# Designing a nanobody against a DUF1934 domain-containing protein from Candidatus Coproplasma

Target sequence: MKVKINIHTAADCGEQNFRTYGELEFSEFGFSVSYRLDGDDCILEFNAVRAVQRRSGRLTFIMEFAEGEETECVLSEGGSNFVFPVFTETLGASISEEGCTLSLDYLQGEERERTALVFIAERWRERDERRVPRRREN

Starting nanobody, numbered sequentially along the chain: QVQLQESGGGLVQAGGSLRLSCVASGRSIRGYIMVWFRQAPGKERKFVAAIFSSNTGSAESVKGRFTISRDNAKNTVHLQMNSLKPEDTAVYYCHSLQQMSPDNYWGKGTQVTVSS

Folding the sequences together gives this model.
């Protein structure tokens, strides 16, 4: 299913909103959404209790979220890894035939920097000939 | 919008030291993963070191020699490079990013040349 995606983040450094386009698929894990962020290939998989985001570009990011648990964000390039802790305070997931939503409140790093995220994927009609990935910004 | 500007590059003899700085403008670097990459002539950009919050990490080839740090008050990231080798010769780039956001910013780079 083709989707229009809106990503909202709120942290101490500010709020951001981003729109992109992708594909929503159903799996045994739950939902799998493939999309692009600034030329990087992303996969977000989630259900009511867990989420995993992979972002593949110059670095590979794997970030896991599990409500009430400490997990990790792992950045890698070649054999080199950089890791920091992630603690998920709340995870909310909703689904319908029209799309899915993931909401997260989590703490990142040793200093426990707070982030709130809302990821909304909505059915996008195929009559629109353009499925344009977001252009890279400078 | 974030703009990144590197400084502190130059020519140094093997065994010497340099300190690179990356000054950000537009937004605070707090909440961003800040990364140093390097690119030798004819090669791909390669990861050098990263910092987020108080967490740091570096590539195996520079571990123990290079230290990344940040100064949030000056909106600046540093790369302290010690025991430099000719193979450290490259253009060094500052990069900022967030995992769940398209905010990917690159500096213009600073040349480091290590003579044998």
């Amino acid at each position: 299913m083709k989707v229009k995606i809106n990503i909202h983040t709120a942290a101490d450094c500010g709020e951001q909103n981003f729109r992109t386009y992708g594909e929503l698929e159903f799996s045994e894990f739950g939902f799998s959404v493939s999309y692009r962020l600034d030329g990087d290939d992303c996969i977000l998989e989630f259900n009511a209790v867990r989420a995993v985001q992979r972002r593949s570009g110059r670095l590979t990011f794997i970030m896991e979220f599990a409500e009430g648990e400490e997990t990790e964000c792992v950045l890698s390039e070649g054999g080199s890894n950089f890791v920091f802790p992630v603690f998920t305070e709340t995870l909310g997931a909703s689904i319908s035939e029209e799309g899915c939503t993931l909401s997260l409140d989590y703490l990142q790093g040793e200093e426990r920097e707070r982030t709130a995220l809302v990821f909304i994927a909505e059915r996008w009609r195929e009559r629109d000939e353009r499925r344009v990935p977001r252009r890279r910004e400078n | 919008q974030v703009q990144l500007q590197e400084s502190g590059g130059g020519l140094v003899q093997a065994g010497g030291s340099l300190r690179l700085s990356c000054v950000a403008s537009g937004r605070s670097i707090r909440g961003y993963i800040m990364v140093w990459f390097r690119q030798a002539p004819g090669k791909e950009r390669k990861f050098v070191a990263a910092i987020f919050s108080s967490n740091t990490g570096s590539a195996e080839s520079v571990k123990g020699r290079f230290t990344i740090s940040r100064d949030n008050a000056k909106n600046t990231v540093h790369l302290q490079m010690n025991s430099l080798k000719p193979e450290d010769t490259a253009v060094y780039y500052c990069h900022s990013l967030q995992q769940m956001s398209p905010d990917n910013y690159w500096g213009k780079g600073t040349q480091v040349t290590v003579s044998s």

All structures here, and all gains, losses and ties in binding, are computed estimates rather than measurements.

## Variant 1

Q: The starting nanobody is the first template, or best design so far. Its Gly31, in CDR1, makes a backbone hydrogen bond to target Glu113. Its Gln99, in CDR3, hydrogen-bonds to target Gln53 and Arg55 and packs against Phe61 and Met63. How do asparagine in place of Gly31 and proline in place of Gln99 rate for predicted binding?

A: Beneficial, most likely, and the pair enters the template. Asn31 touches target Ala11 and hydrogen-bonds to the backbone of Asp12 and Cys13. Pro99 keeps the backbone bonds and sits against target Phe61, Met63 and Cys73, a nonpolar patch that may suit its ring. Neither mutation can be credited alone.

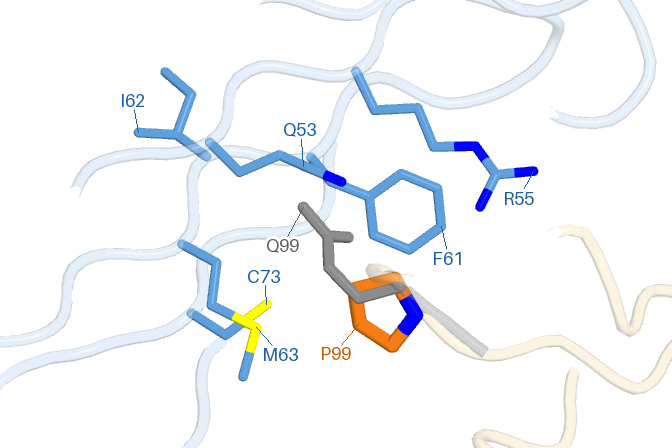
Proline in place of Gln99 near target Gln53, Arg55, Phe61, Met63 and Cys73, with the old side chain gray, the new one orange and the target's residues blue. The close-ups each come from a single predicted structure, whose polar contacts are dashed; the text follows the consensus of the predictions, so the two can differ.

## Variant 2

Q: Binder Leu97, in CDR3, rests on target Phe61. Which direction does predicted binding move with methionine in place of Leu97?

A: Nowhere; it stays about flat, and the template keeps leucine. Met97 touches target Leu59 as well as Phe61. Either hydrophobic side chain seems to cover this spot adequately.

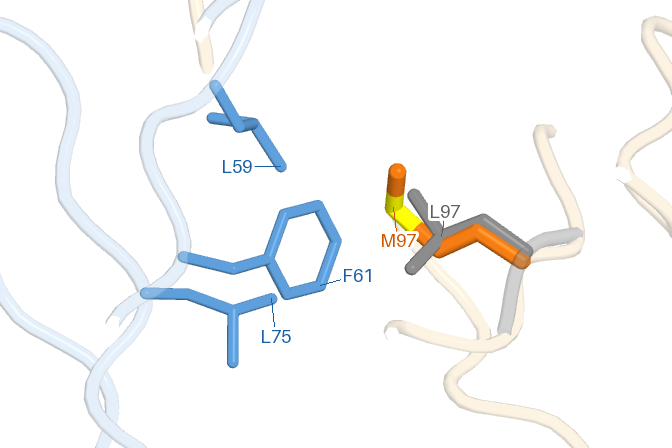
Methionine in place of Leu97, with target Leu59, Phe61 and Leu75.

## Variant 3

Q: Binder Ser101, in CDR3, hydrogen-bonds through its backbone to target Arg55. Assume asparagine in place of Ser101. Is binding predicted to drop?

A: No, it is predicted to stay level, so serine remains. Asn101 keeps the backbone bond and adds a hydrogen bond to target Thr9. That addition may only repay the cost of drawing a polar group out of water.

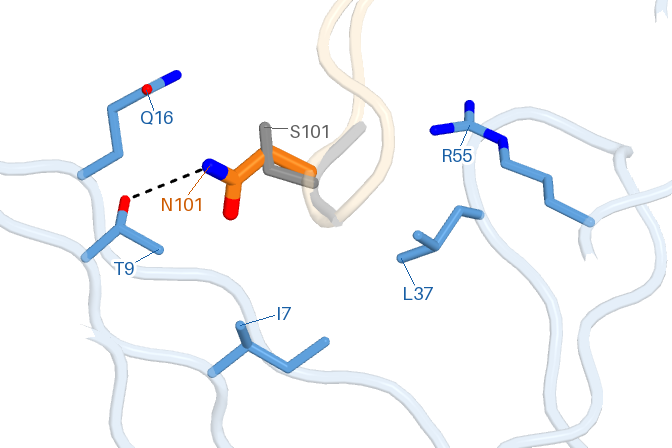
Asparagine in place of Ser101, with target Thr9, Gln16 and Arg55.

## Variant 4

Q: Binder Asn104, in CDR3, hydrogen-bonds to target Asp38. With arginine in place of Asn104, is the variant expected to keep, gain or lose binding?

A: It is predicted to gain, and Arg104 joins the template. The arginine forms salt bridges with target Asp38 and Asp40 and hydrogen-bonds to the backbone of Asp38. Pairing a long, positive side chain with these acids apparently outweighs repulsion from nearby target Arg55.

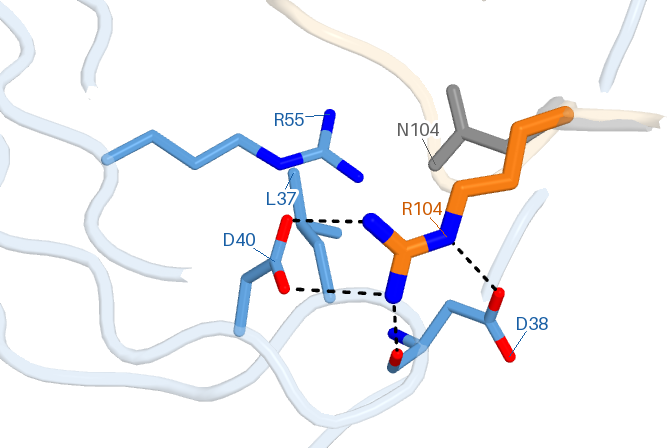
Arginine in place of Asn104, with target Asp38, Asp40 and Arg55.

## Variant 5

Q: Binder Asn31 touches target Ala11 and Cys13, bonding to the latter's backbone, while Pro102 in CDR3 lies against target Phe18, Leu37 and Asp38. Imagine the template with phenylalanine in place of Asn31 and leucine in place of Pro102. How would its affinity compare?

A: Predicted affinity is lower, and both mutations are dropped. Phe31 lies against target Asp12, Cys13 and Glu113 without the hydrogen bond. Leu102 keeps proline's partners and adds a backbone bond to target Gln16. An aromatic ring among acids or a looser CDR3 could be responsible; this variant cannot separate them.

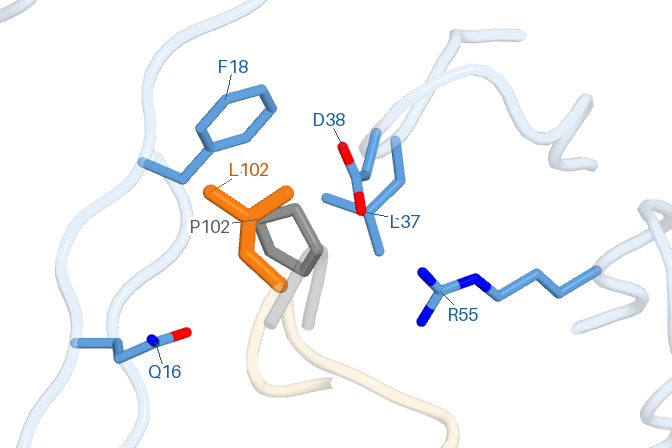
Leucine in place of Pro102, with target Gln16, Phe18, Leu37 and Asp38.

## Variant 6

Q: Binder Gly57, in CDR2, only grazes target Phe82. How does threonine in place of Gly57 rate for predicted binding?

A: Harmful, most likely, so glycine stays. Thr57 does pack against Phe82, but binder Ser54 stops packing on target Glu111, and binder Asn55 loses its bond to the backbone of target Glu110. The branched side chain may disturb a loop shape that glycine allows.

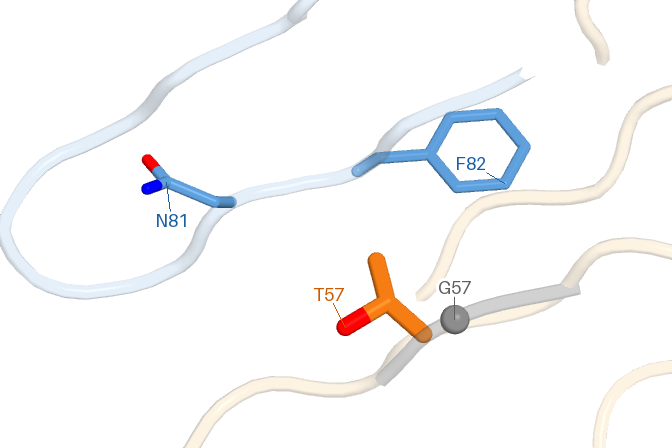
Threonine in place of Gly57, with target Asn81 and Phe82.

## Variant 7

Q: Binder Ser54, in CDR2, touches and hydrogen-bonds to target Glu111. Which direction does predicted binding move with glycine in place of Ser54?

A: Upward, and Gly54 is carried into the template. Glycine itself hardly meets the target, but neighboring binder Ser53 gains hydrogen bonds to the backbone of target Gln108 and Glu110. The added flexibility probably lets CDR2 settle against this acidic loop.

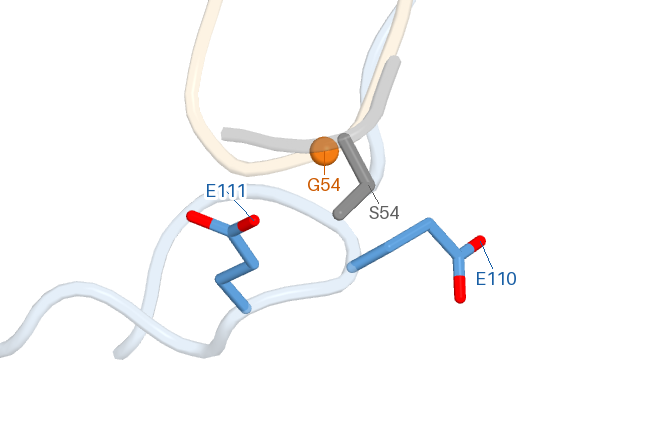
Glycine in place of Ser54, with target Glu110 and Glu111.

## Variant 8

Q: Binder Gly54 makes only glancing contact with target Glu110 and Glu111. Assume aspartate in place of Gly54. Is binding predicted to drop?

A: Yes, it is predicted to drop, and the template keeps glycine. Asp54 presses a negative charge against Glu111, and binder Ser53 loses its bond to the backbone of target Gln108. Since serine also trails glycine, a side chain here may hinder the fit, with repulsion a further likely cost for aspartate.

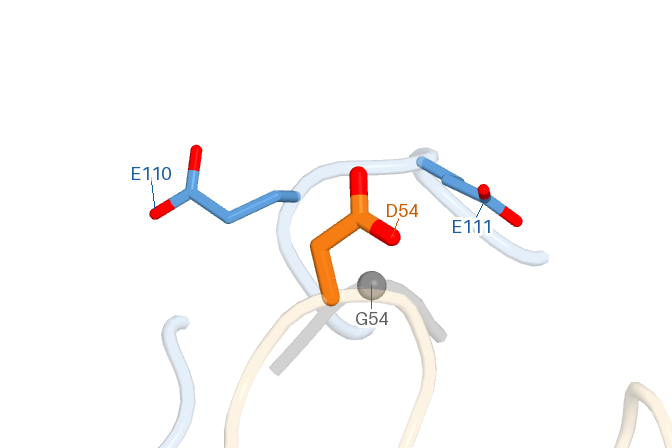
Aspartate in place of Gly54, with target Glu110 and Glu111.

## Variant 9

Q: Binder Arg27, in CDR1, brushes target Gln16. Binder Ser101 touches target Phe18 and bonds through its backbone to Arg55. With leucine in place of Arg27 and methionine in place of Ser101, is the variant expected to keep, gain or lose binding?

A: It is predicted to keep about the same binding, and neither mutation is adopted. Leu27 has no lasting contact. Met101 retains the backbone bond and spreads across target Ile7, Thr9, Gln16, Asn17 and Phe18. As with asparagine at 101, extra contact brings no evident benefit, although the two mutations could offset each other.

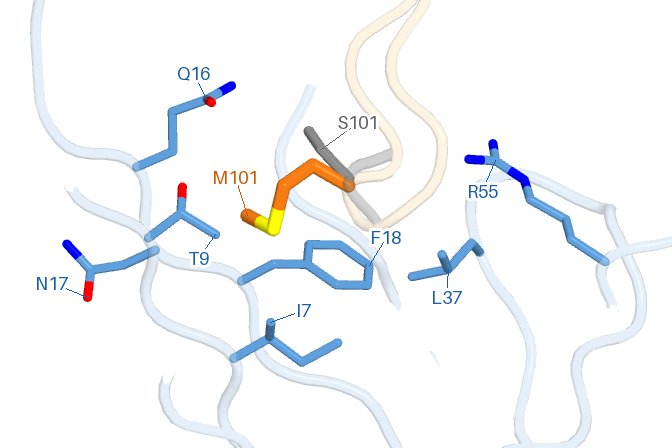
Methionine in place of Ser101, with target Ile7, Thr9, Gln16, Asn17, Phe18 and Arg55.

## Variant 10

Q: Binder Tyr32, in CDR1, scarcely reaches target Gln16 in the current template. Imagine a version differing only by phenylalanine in place of Tyr32. How would its affinity compare?

A: Predicted affinity is roughly unchanged, so tyrosine stays. Phe32 makes no consistent contact with the target, which suggests that the missing hydroxyl contributes little.

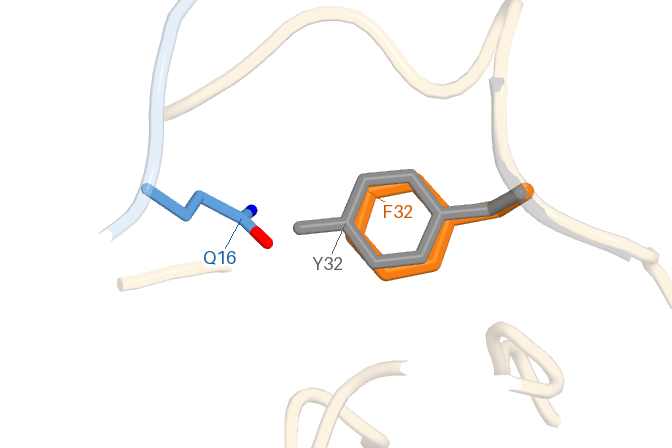
Phenylalanine in place of Tyr32, with target Gln16.

## Variant 11

Q: Binder Ile51, in CDR2, makes marginal contact with target Phe82. How does valine in place of Ile51 rate for predicted binding?

A: Neutral, most likely, and the template is unchanged. Val51 is just as peripheral to Phe82, so trimming one carbon presumably leaves the interface much as it is.

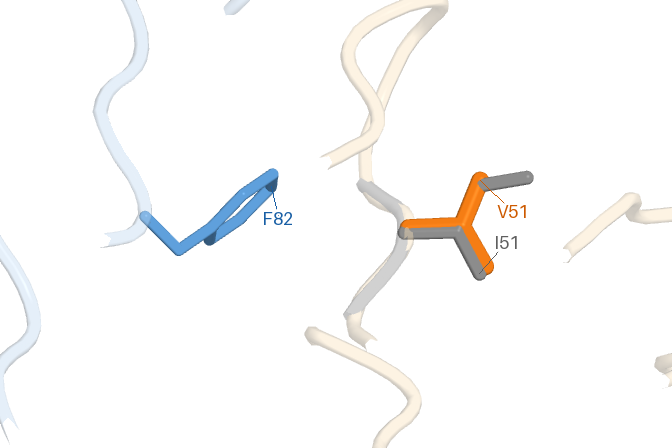
Valine in place of Ile51, with target Phe82.

## Variant 12

Q: Binder Pro102 rests against target Phe18 and Leu37. Which direction does predicted binding move with methionine in place of Pro102?

A: Downward, so proline remains. Met102 keeps both partners and reaches target Thr20 and Asp38, while binder Pro99 loses touch with target Cys73. Proline's rigidity may hold CDR3 in a useful shape, which would also fit the decline of the variant carrying leucine here.

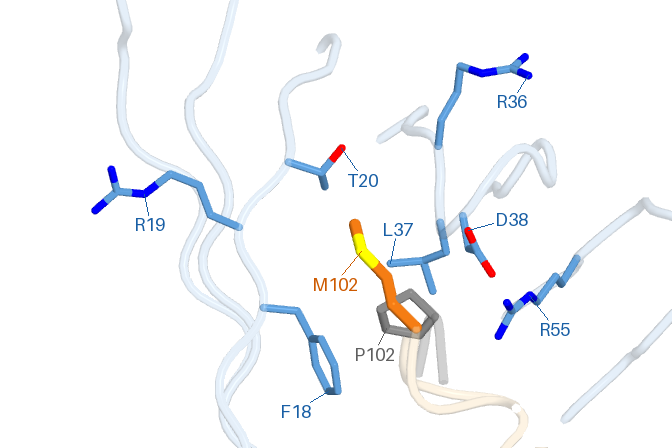
Methionine in place of Pro102, with target Phe18, Thr20, Leu37 and Asp38.

## Variant 13

Q: Binder Asn31 touches target Cys13, and binder Arg104 forms salt bridges with target Asp38 and Asp40. Assume arginine in place of Asn31 and asparagine in place of Arg104. Is binding predicted to drop?

A: Yes, a drop is predicted, and neither mutation is kept. Arg31 still touches Cys13, but Asn104 hardly reaches the aspartates. The lost salt bridges are the likelier cause, given arginine's advantage at 104 in variant 4, though Arg31 may contribute.

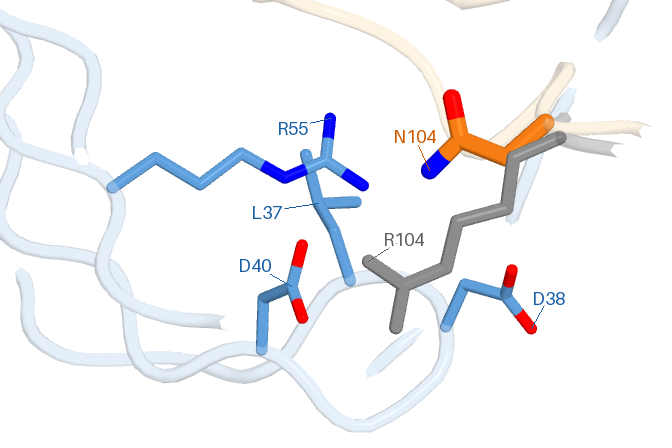
Asparagine in place of Arg104, with target Asp38, Asp40 and Arg55.

## Variant 14

Q: Binder Ala59, in CDR2, just skims target Ser80. With tyrosine in place of Ala59, is the variant expected to keep, gain or lose binding?

A: It is predicted to keep it, and alanine stays. Tyr59 lies along target Ser80, Asn81 and Phe82 and hydrogen-bonds to the backbone of Asn81. The contacts do not explain why this yields no gain.

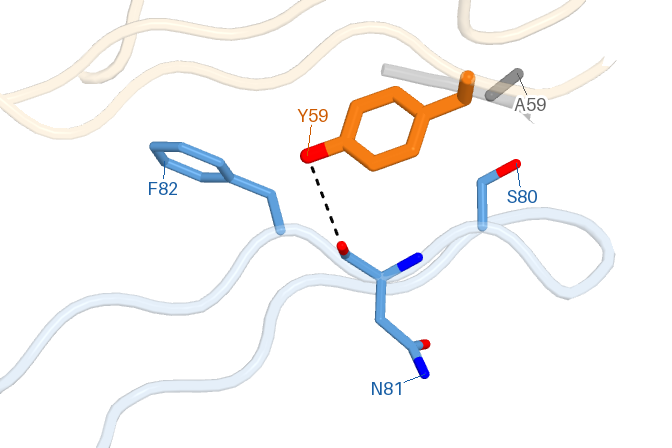
Tyrosine in place of Ala59, with target Ser80, Asn81 and Phe82.

## Variant 15

Q: Binder Ser53, in CDR2, nestles against target Gly109 and hydrogen-bonds to the backbone of Gln108, Glu110 and Glu111. Binder Ser101 contacts target Phe18 and Arg55. Imagine the template with tyrosine in place of Ser53 and tyrosine in place of Ser101. How would its affinity compare?

A: Predicted affinity is far lower, and both serines stay. Tyr53 loses those backbone bonds, instead touching target Glu111 and hydrogen-bonding to Glu113. Tyr101 keeps its backbone bond to Arg55 but exchanges Phe18 for target Thr9 and Gln16. Because 101 appears to tolerate other replacements, crowding at 53 is the stronger suspect, though neither tyrosine is tested alone.

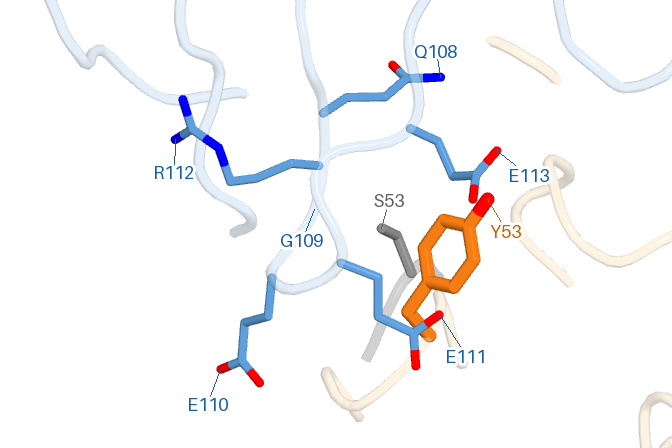
Tyrosine in place of Ser53, with the target's Gln108 to Glu113 stretch.

## What this target wants from a binder

The best design overall is variant 7, which carries Asn31, Gly54, Pro99 and Arg104. It is predicted to bind far better than the starting nanobody, with a confidently modelled interface.

Final sequence: QVQLQESGGGLVQAGGSLRLSCVASGRSIRNYIMVWFRQAPGKERKFVAAIFSGNTGSAESVKGRFTISRDNAKNTVHLQMNSLKPEDTAVYYCHSLQPMSPDRYWGKGTQVTVSS

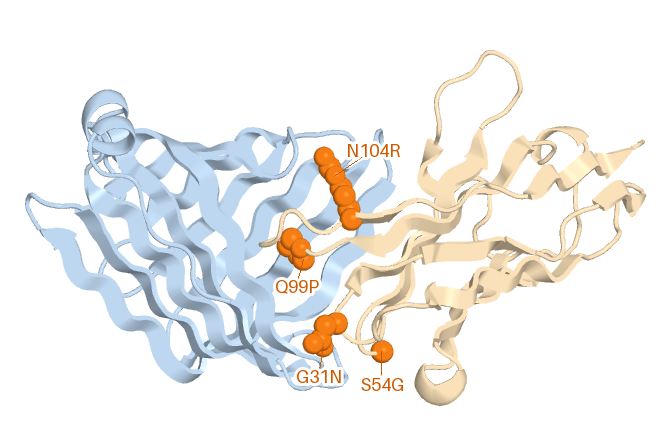
The whole final complex, with the target pale blue, the binder pale orange and side chains that differ from the start as orange spheres.

The predictions favor nonpolar cover for the target's hydrophobic strands. Binder Ile33, Ala50 and Phe52 meet the patch around target Phe82 and Phe84, while binder Leu97, Pro99 and Met100 cover the one around Phe61 and Met63. Framework Phe37, Phe47 and Trp106 add packing, though they are untested. CDR3 also bonds through its backbone to target Gln53 and Arg55, and does best with proline at 102. Pro99 and Asn31 are supported only as a pair.

The target's acidic regions have different predicted preferences. Asp38 and Asp40 favor a long, positive side chain, arginine, at binder position 104. The loop around Glu110 and Glu111 favors close backbone contact, with glycine at binder position 54 and probably a small hydrogen-bonding residue such as serine at 53.

The predictions discourage negative charge at binder position 54, threonine at 57, flexible replacements for Pro102 and, less certainly, bulk at 53. Conservative mutations at 32, 51 and 97 change little, and extra contact from 59 or 101 brings no predicted gain in the variants tried.